A loop serine stood out at the site on this target, an N-acetyltransferase from the FCB group: a strand, a loop and the helix of the starting minibinder all converged on it. Every complex described here was modelled, and every binding outcome is a prediction from those models, not a measurement.

Target sequence: MRDIFLEGEKVILTPMEEEDAEFIRKMENDPEVRYALFLYKPLTRESAEKQVREMISSHDIFMFMIMEKESGQIIGQTGLVRVDFVSRSAIFYIAVHHKASRSKGYGTESTQLIMDYAFQTLNLNRIQLHVNSENTPAVHIYQKLGFEIEGTLRQAMYHGGKYCDFYVMGKIRES

Starting binder sequence: DDYNFEFEDDNLRVVGIVKDLGDKYKVEVEIFKRDGDDFEKVDEYEYEADPEKYTPEELAKQAEKIFYFF

Computed backbone of the complex, before any changes:
Amino acid sequence: MRDIFLEGEKVILTPMEEEDAEFIRKMENDPEVRYALFLYKPLTRESAEKQVREMISSHDIFMFMIMEKESGQIIGQTGLVRVDFVSRSAIFYIAVHHKASRSKGYGTESTQLIMDYAFQTLNLNRIQLHVNSENTPAVHIYQKLGFEIEGTLRQAMYHGGKYCDFYVMGKIRES
Amino acid sequence: DDYNFEFEDDNLRVVGIVKDLGDKYKVEVEIFKRDGDDFEKVDEYEYEADPEKYTPEELAKQAEKIFYFF
């Protein structure tokens, strides 16, 4: 039913559709997800639909839903934002916080699929991401995937009564 | 003094320790994946943290995020 745009062993990345606004609204309003992703603004049906329409129609945003291959269940979203074909760069984004998706390798596989797509299909040279410096598991995984810490955004986000530093991490295309 | 922690589900086991070095914590984490009836070590990492900013329990809770990657 949904298109298979990028296919991994365990996940499929399918283009984001307007109907995905309901999944995104529920996920981004969820207390645990809001805490993990630094989300503070309540998302209504109308505002979620508007957000999705803007992402789908943007020429510099390439967004996908992450679908579990065996069940067909949507478990998150991932993609590239601020895609710049002149500089050949983009910012990577992923949100996989559905509890049922834990310990199945979906986050790493989705990240690898997007990285391969960015470098090989879109011919980009650089992928950047921003990660909470406190999220040391994510930092470790991104380093194993070839990202390097390039800087610290001091006190970039307010969370839980305190400010958190963010790392800027980048990966350059391997020749 | 040291704070030991462990998280486990059917597929992964995460084991770690927060070592109190006085002016800093040293956090060591080992990751195990199920292979049949046993868990086999597949990864590990370590880092330092500021005791004035984080408690050992807060640092241990960060390790649960591993379950979304592995």
């Amino acid at each position: 039913m949904r298109d298979i745009f990028l296919e991994g062993e365990k996940v499929i990345l399918t283009p984001m559709e307007e109907e995905d606004a309901e999944f995104i609204r529920k996920m981004e309003n969820d207390p645990e997800v809001r805490y993990a992703l630094f989300l503070y603004k309540p998302l209504t049906r109308e505002s979620a639909e508007k957000q999705v329409r803007e992402m789908i129609s943007s020429h510099d945003i390439f967004m996908f839903m992450i679908m579990e291959k065996e069940s067909g269940q949507i478990i998150g979203q991932t993609g590239l934002v601020r895609v710049d074909f002149v500089s050949r760069s983009a910012i990577f984004y992923i949100a996989v916080h559905h509890k049922a998706s834990r310990s199945k390798g979906y986050g790493t596989e989705s990240t690898q699929l997007i990285m391969d797509y960015a470098f090989q299909t879109l011919n980009l040279n650089r992928i950047q991401l921003h990660v909470n410096s406190e999220n040391t598991p994510a930092v470790h995984i991104y380093q194993k995937l070839g990202f390097e810490i390039e800087g610290t955004l001091r006190q970039a986000m307010y969370h839980g009564g305190k400010y958190c530093d963010f790392y800027v991490m980048g990966k350059i295309r391997e020749s | 003094d040291d704070y030991n922690f462990e998280f486990e589900d059917d597929n992964l086991r995460v084991v770690g320790i927060v070592k109190d070095l006085g002016d800093k914590y040293k956090v060591e984490v080992e990751i195990f994946k199920r292979d049949g009836d046993d868990f086999e070590k597949v990864d590990e990492y370590e880092y330092e943290a500021d005791p004035e900013k984080y408690t050992p329990e807060e640092l241990a809770k960060q390790a649960e995020k591993i379950f979304y990657f592995f």

That serine was the target's Ser103. The end of the binder's helix lay beside it, making backbone hydrogen bonds along the target from Ser103 to Thr108, while the binder's fourth strand rested against the target helix running from Thr136 to Lys144. Each mutant was made by editing the working design, meaning the best binder so far.

## Mutant 1: L12Y and Y47N

The binder's Leu12, on the second strand, touched target Ser103, and its Tyr47, on the fourth, touched target Thr136. Replacing both was predicted to diminish binding. The mutant could not be placed reliably on the target, and neither edit could be blamed alone.

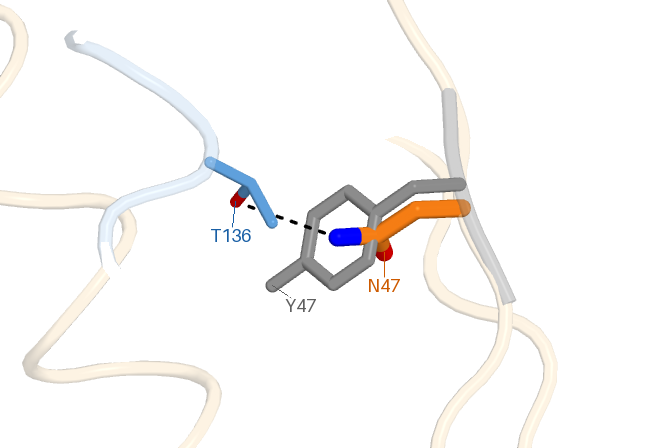
Y47N beside target Thr136, with the old side chain in gray, the new one in orange and the target in blue. Only one of the repeated predictions is pictured each time, with dashes for its possible hydrogen bonds; only those that persist from model to model count as bonds in the text.

## Mutant 2: F69W

Phe69, at the end of the binder's helix, lay against target Ala138 and Ile141 and hydrogen-bonded through its backbone to Thr108. Tryptophan was expected to enhance affinity, and it entered the working design. It kept those contacts and added packing against target Gly107, Thr108 and Tyr142, so the larger indole probably filled the space between the two target helices more completely.

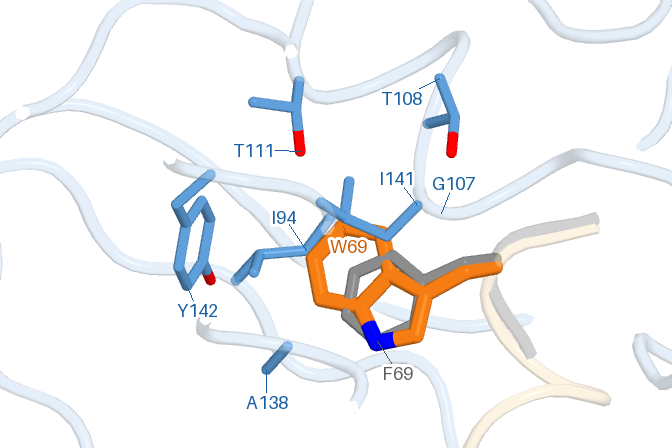
F69W among target Gly107, Thr108, Ala138, Ile141 and Tyr142.

## Mutant 3: Y45F

On the binder's fourth strand, Tyr45 covered target Thr136, Pro137 and His140. Without its hydroxyl, the design was predicted to bind worse. Phenylalanine held Pro137 and His140 but lost Thr136. New contacts from the binder's Gln62 and Glu64 apparently could not make up for the missing polar tip.

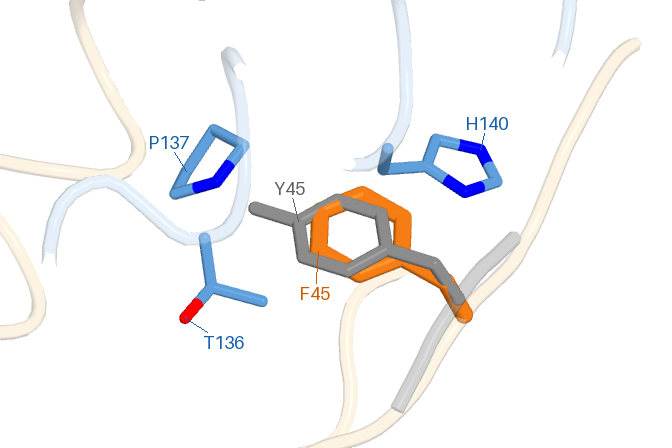
Y45F with target Thr136, Pro137 and His140.

## Mutant 4: D9H and Y45F

The same Tyr45 edit came with a change at Asp9, a first-strand residue hydrogen-bonded to target Ser103. By the model, this mutant was less likely to bind. His9 still bonded to Ser103 and also touched target Arg102, while Phe45 retained all the tyrosine's packing partners. The contacts offered no clear cause, though the absent hydroxyl remained a suspect.

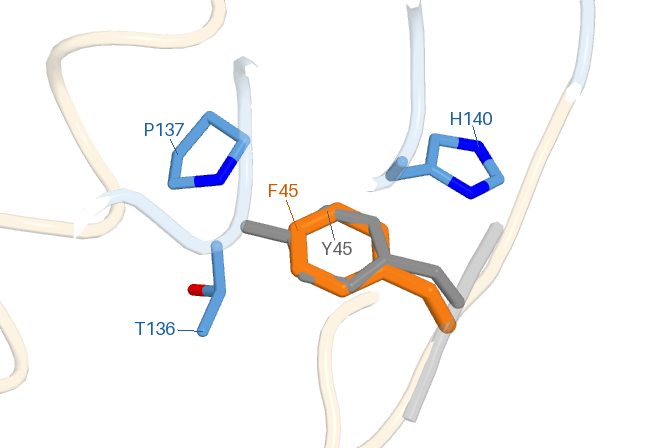
Y45F in the double mutant, near target Thr136, Pro137 and His140.

## Mutant 5: I66A and F67V

In the binder's helix, Ile66 touched target Pro137, while Phe67 leaned on target Arg102 and shared a backbone hydrogen bond with Ser103. The smaller pair was predicted to boost binding, and both edits were carried forward. Those contacts survived, and the binder gained a hydrogen bond from Lys33 to the backbone of target Ser103 and a salt bridge from Lys53 to target Asp165. Less bulk may have let it settle better, though the two edits' contributions could not be separated.

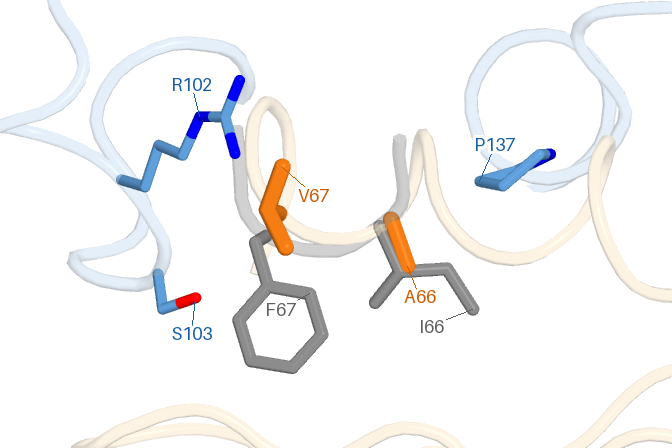
I66A and F67V with target Arg102, Ser103 and Pro137.

## Mutant 6: Y45I

Isoleucine replaced the binder ring that spanned target Thr136, Pro137 and His140. This was expected to reduce affinity sharply. No dependable binding arrangement emerged; a short, branched side chain presumably could not stand in for the tyrosine's flat face and polar tip.

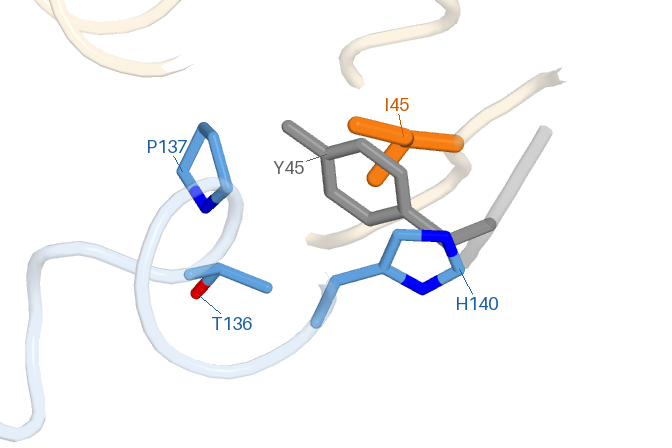
Y45I alongside target Thr136, Pro137 and His140.

## Mutant 7: V67L

The binder's Val67 touched target Arg102 and maintained the backbone bond to Ser103. With leucine there, the design was predicted to bind worse. Leu67 only grazed those residues, and hydrogen bonds from binder Lys33 to target Ser103 and from binder Tyr68 to target Gly107 disappeared. Since the larger phenylalanine had allowed the backbone pairing, shape seemed a likelier cause than size alone.

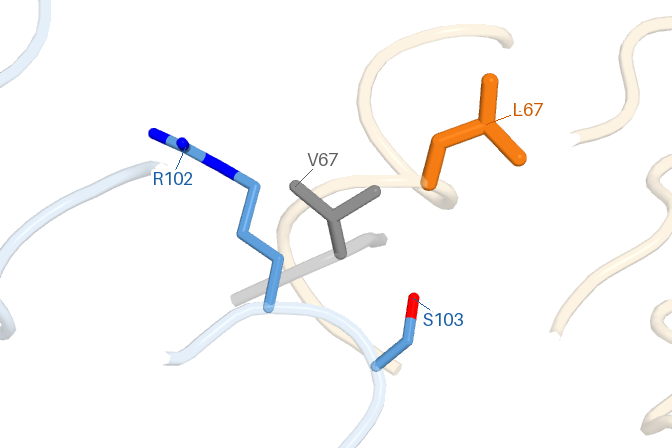
V67L next to target Arg102 and Ser103.

## Mutant 8: Y54F

Tyr54, in a binder loop, rested on target Glu134 and hydrogen-bonded to it. Phenylalanine left predicted binding about the same and was not adopted. The ring stayed in contact without the hydrogen bond, suggesting that this hydroxyl contributed little.

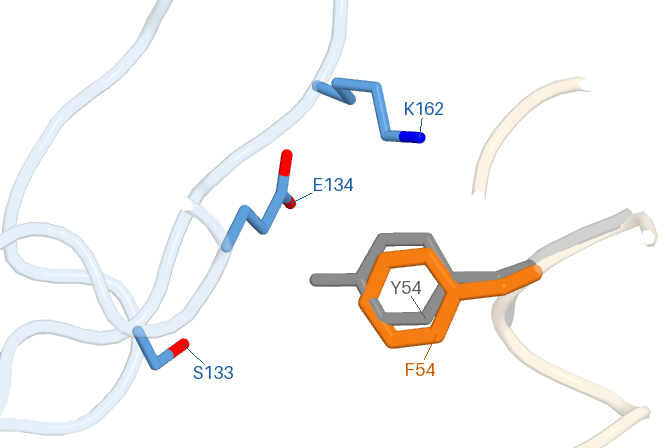
Y54F with target Ser133, Glu134 and Lys162.

## Mutant 9: Y45F

Tyr45, still against target Thr136, Pro137 and His140, became phenylalanine in a binder now carrying Ala66 and Val67. The model made this mutant far less likely to bind. The Thr136 contact vanished, as in mutant 3, again pointing to the hydroxyl, although the contacts did not explain the larger penalty.

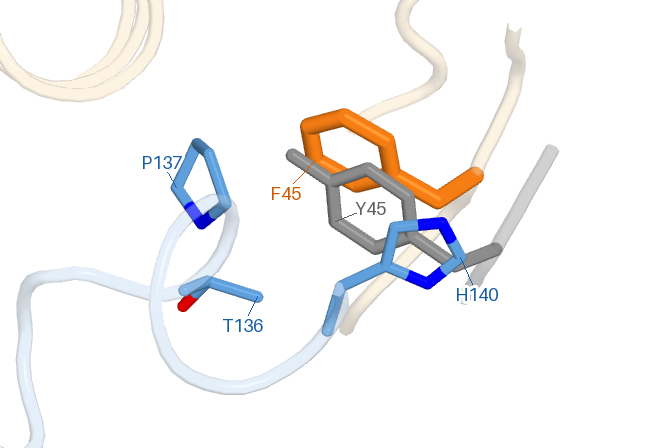
Y45F facing target Thr136, Pro137 and His140.

## Mutant 10: Y47H

Further along the binder's fourth strand, Tyr47 touched only target Thr136. Histidine was predicted to bind better and joined the working design. It touched the same threonine, so the contacts left the gain unexplained; a smaller polar ring may simply have suited that neighbour.

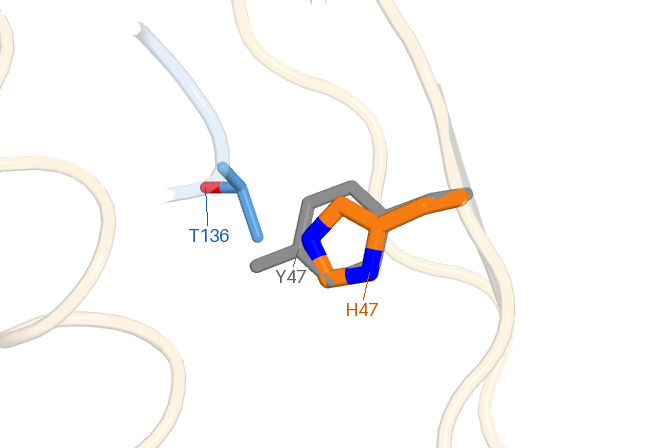
Y47H beside target Thr136.

## Mutant 11: Y68H

Tyr68, in the binder's helix, lay against target Val96, His97 and Arg102, hydrogen-bonding to Arg102 and, backbone to backbone, to Gly107. Expected affinity was essentially unchanged with histidine, and the tyrosine stayed. His68 kept His97 and the Gly107 bond, lost Arg102 and bonded to the Val96 backbone, perhaps an even trade.

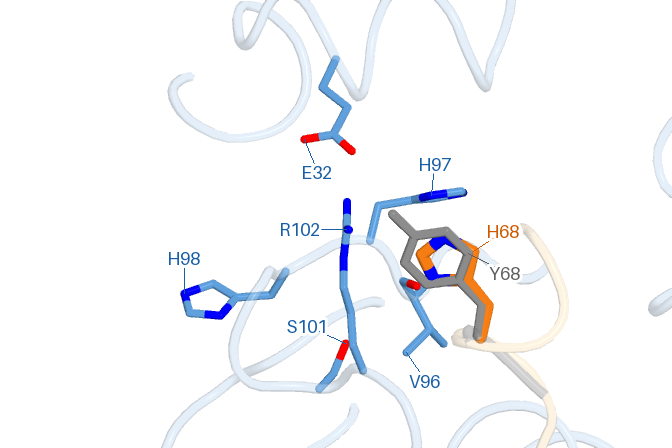
Y68H near target Val96, His97 and Arg102.

## Mutant 12: L12P

By now the binder's Leu12 only brushed target Ser103. Proline was predicted to diminish binding. It packed against the serine, but binder Asp9 lost its hydrogen bond there, and binder Asn11 exchanged packing for a backbone bond. Lacking an amide hydrogen, proline may have distorted the strand and the adjoining turn.

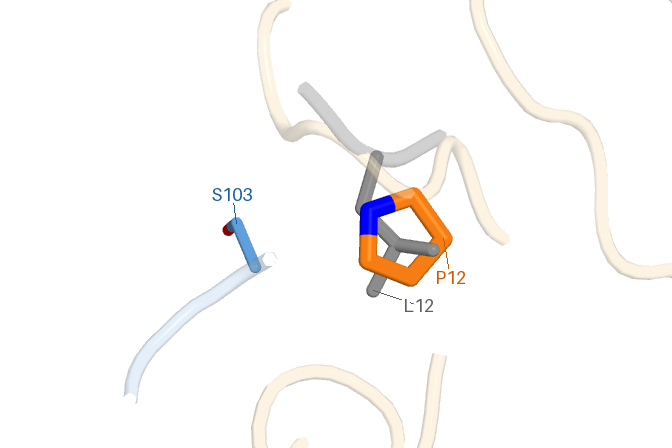
L12P next to target Ser103.

## Mutant 13: D43G

Asp43, on the binder's fourth strand, hydrogen-bonded to target His140 and formed a salt bridge with target Lys144. The glycine mutant was predicted to bind far worse. Gly43 made no lasting contact, and binder Lys33 lost its bond to target Ser103. Removing the carboxylate probably cost a polar anchor, and glycine may also have loosened the strand.

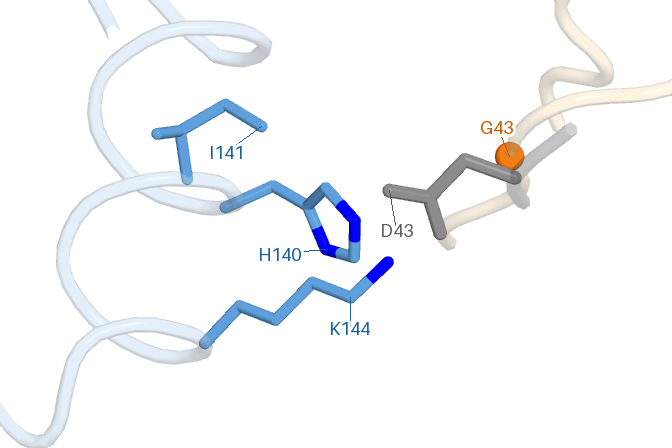
D43G with target His140, Ile141 and Lys144.

## Mutant 14: F70N

The binder's last residue, Phe70, covered target Ile141 and paired its backbone with that of Gly105. Asparagine was expected to reduce affinity greatly. The backbone bond remained, but the Ile141 contact went, along with hydrogen bonds from binder Lys33 and Tyr68 to the target loop. A small amide was probably a poor partner for the hydrophobic isoleucine.

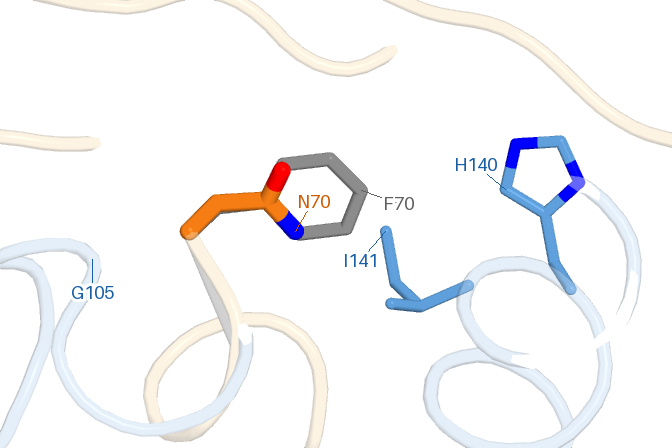
F70N near target Gly105, His140 and Ile141.

## Mutant 15: W69N and F70S

The binder's Trp69 sat among target Gly107, Thr108, Ala138, Ile141 and Tyr142, sharing Ile141 with its neighbour Phe70. With both made small and polar, the design was much less likely to bind, by the model. It had no trustworthy placement, plausibly because its main hydrophobic anchor was gone.

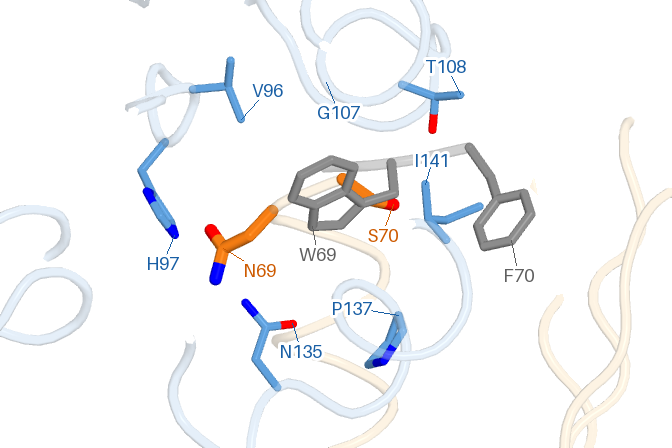
W69N and F70S laid onto the earlier design's pose, with target Gly107, Thr108, Pro137 and Ile141.

## Mutant 16: D9N

The binder's Asp9 hydrogen-bonded to target Ser103. Its neutral counterpart made no appreciable difference to predicted binding and was not kept. Asn9 also bonded to the serine, so the negative charge appeared unnecessary.

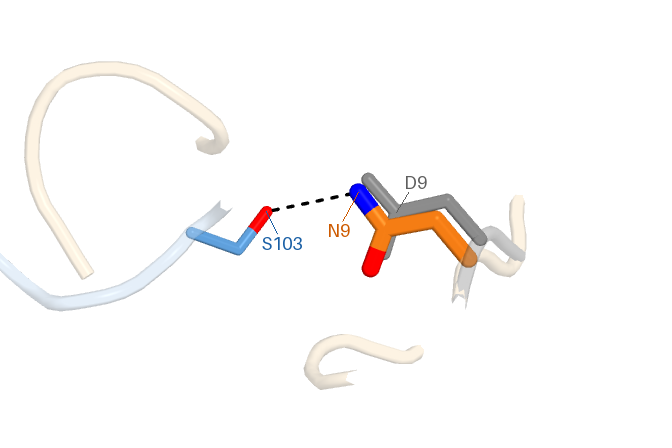
D9N beside target Ser103.

## Mutant 17: Y54D and Q62K

The binder's loop residue Tyr54 and helix residue Gln62 both touched target Glu134, the tyrosine also through a hydrogen bond. Together the edits were predicted to diminish binding severely. Lys62 gained a salt bridge to Glu134, but Asp54 brought a negative charge close to that same glutamate. The binder also lost its Tyr45 hydrogen bond to target Thr136 and its Lys53 salt bridge to target Asp165. Repulsion and the missing ring were plausible causes, though neither edit was tested alone.

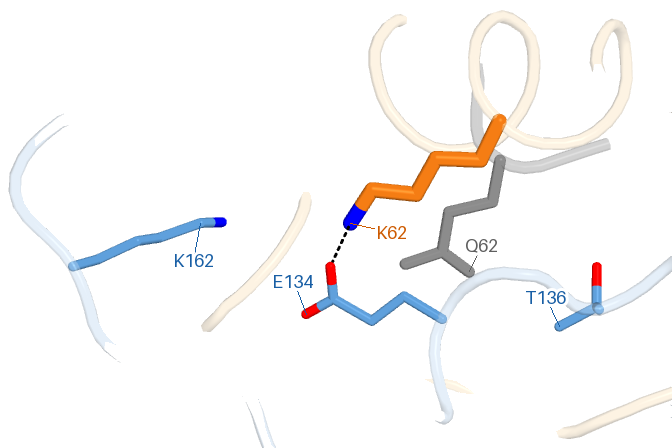
Q62K with target Glu134, Thr136 and Lys162.

## Mutant 18: Q62N and Y68E

The binder's Gln62 touched target Glu134, and its Tyr68 side chain met target Val96, His97 and Arg102. The double mutant was about as likely to bind, by the model, and the working design stood. Asn62 still reached Glu134, while Glu68 kept only the backbone bond to target Gly107. That bond seemed to matter more than the ring, although a new contact between binder Trp69 and target Pro137 might have compensated.

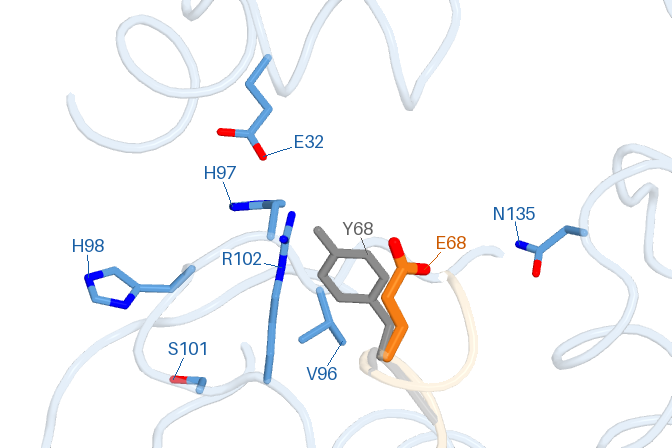
Y68E near target Val96, His97 and Arg102.

## What the target wanted

The best design carried Y47H, I66A, F67V and F69W. It was predicted to bind far better than the start, with a confidently modelled interface.

Final binder sequence: DDYNFEFEDDNLRVVGIVKDLGDKYKVEVEIFKRDGDDFEKVDEYEHEADPEKYTPEELAKQAEKAVYWF

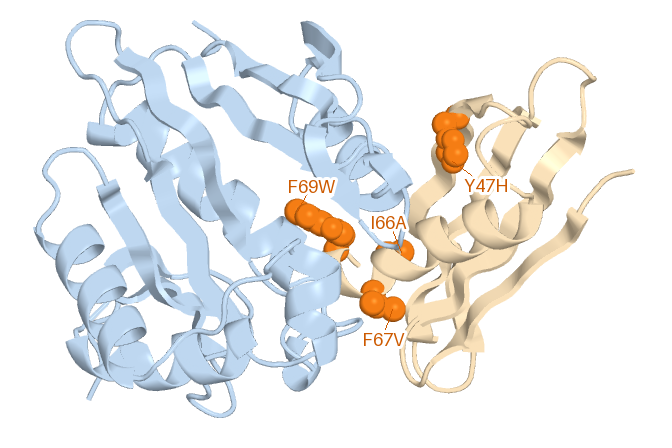
The whole final complex, with the target in pale blue, the binder in pale orange and the side chains changed from the start as orange spheres.

The predictions favored large aromatics at the binder's tip: Trp69 between target Thr108 and Tyr142, and Phe70 over target Ile141. Just before them, they favored the compact pair Ala66 and Val67, with backbone hydrogen bonds to target Ser103, Gly105, Gly107 and Thr108 intact. On the binder's fourth strand, they favored Asp43 facing target His140 and Lys144, His47 against target Thr136, and Tyr45, which hydrogen-bonded to that threonine in the final model.

Elsewhere on the binder the models were more permissive, accepting a neutral hydrogen-bonding group at 9, a ring without a hydroxyl at 54 and quite different side chains at 68. They disfavored removing the hydroxyl or ring at 45, glycine at 43, small polar residues at the tip, leucine at 67, proline at 12 and, less certainly, an acid beside target Glu134.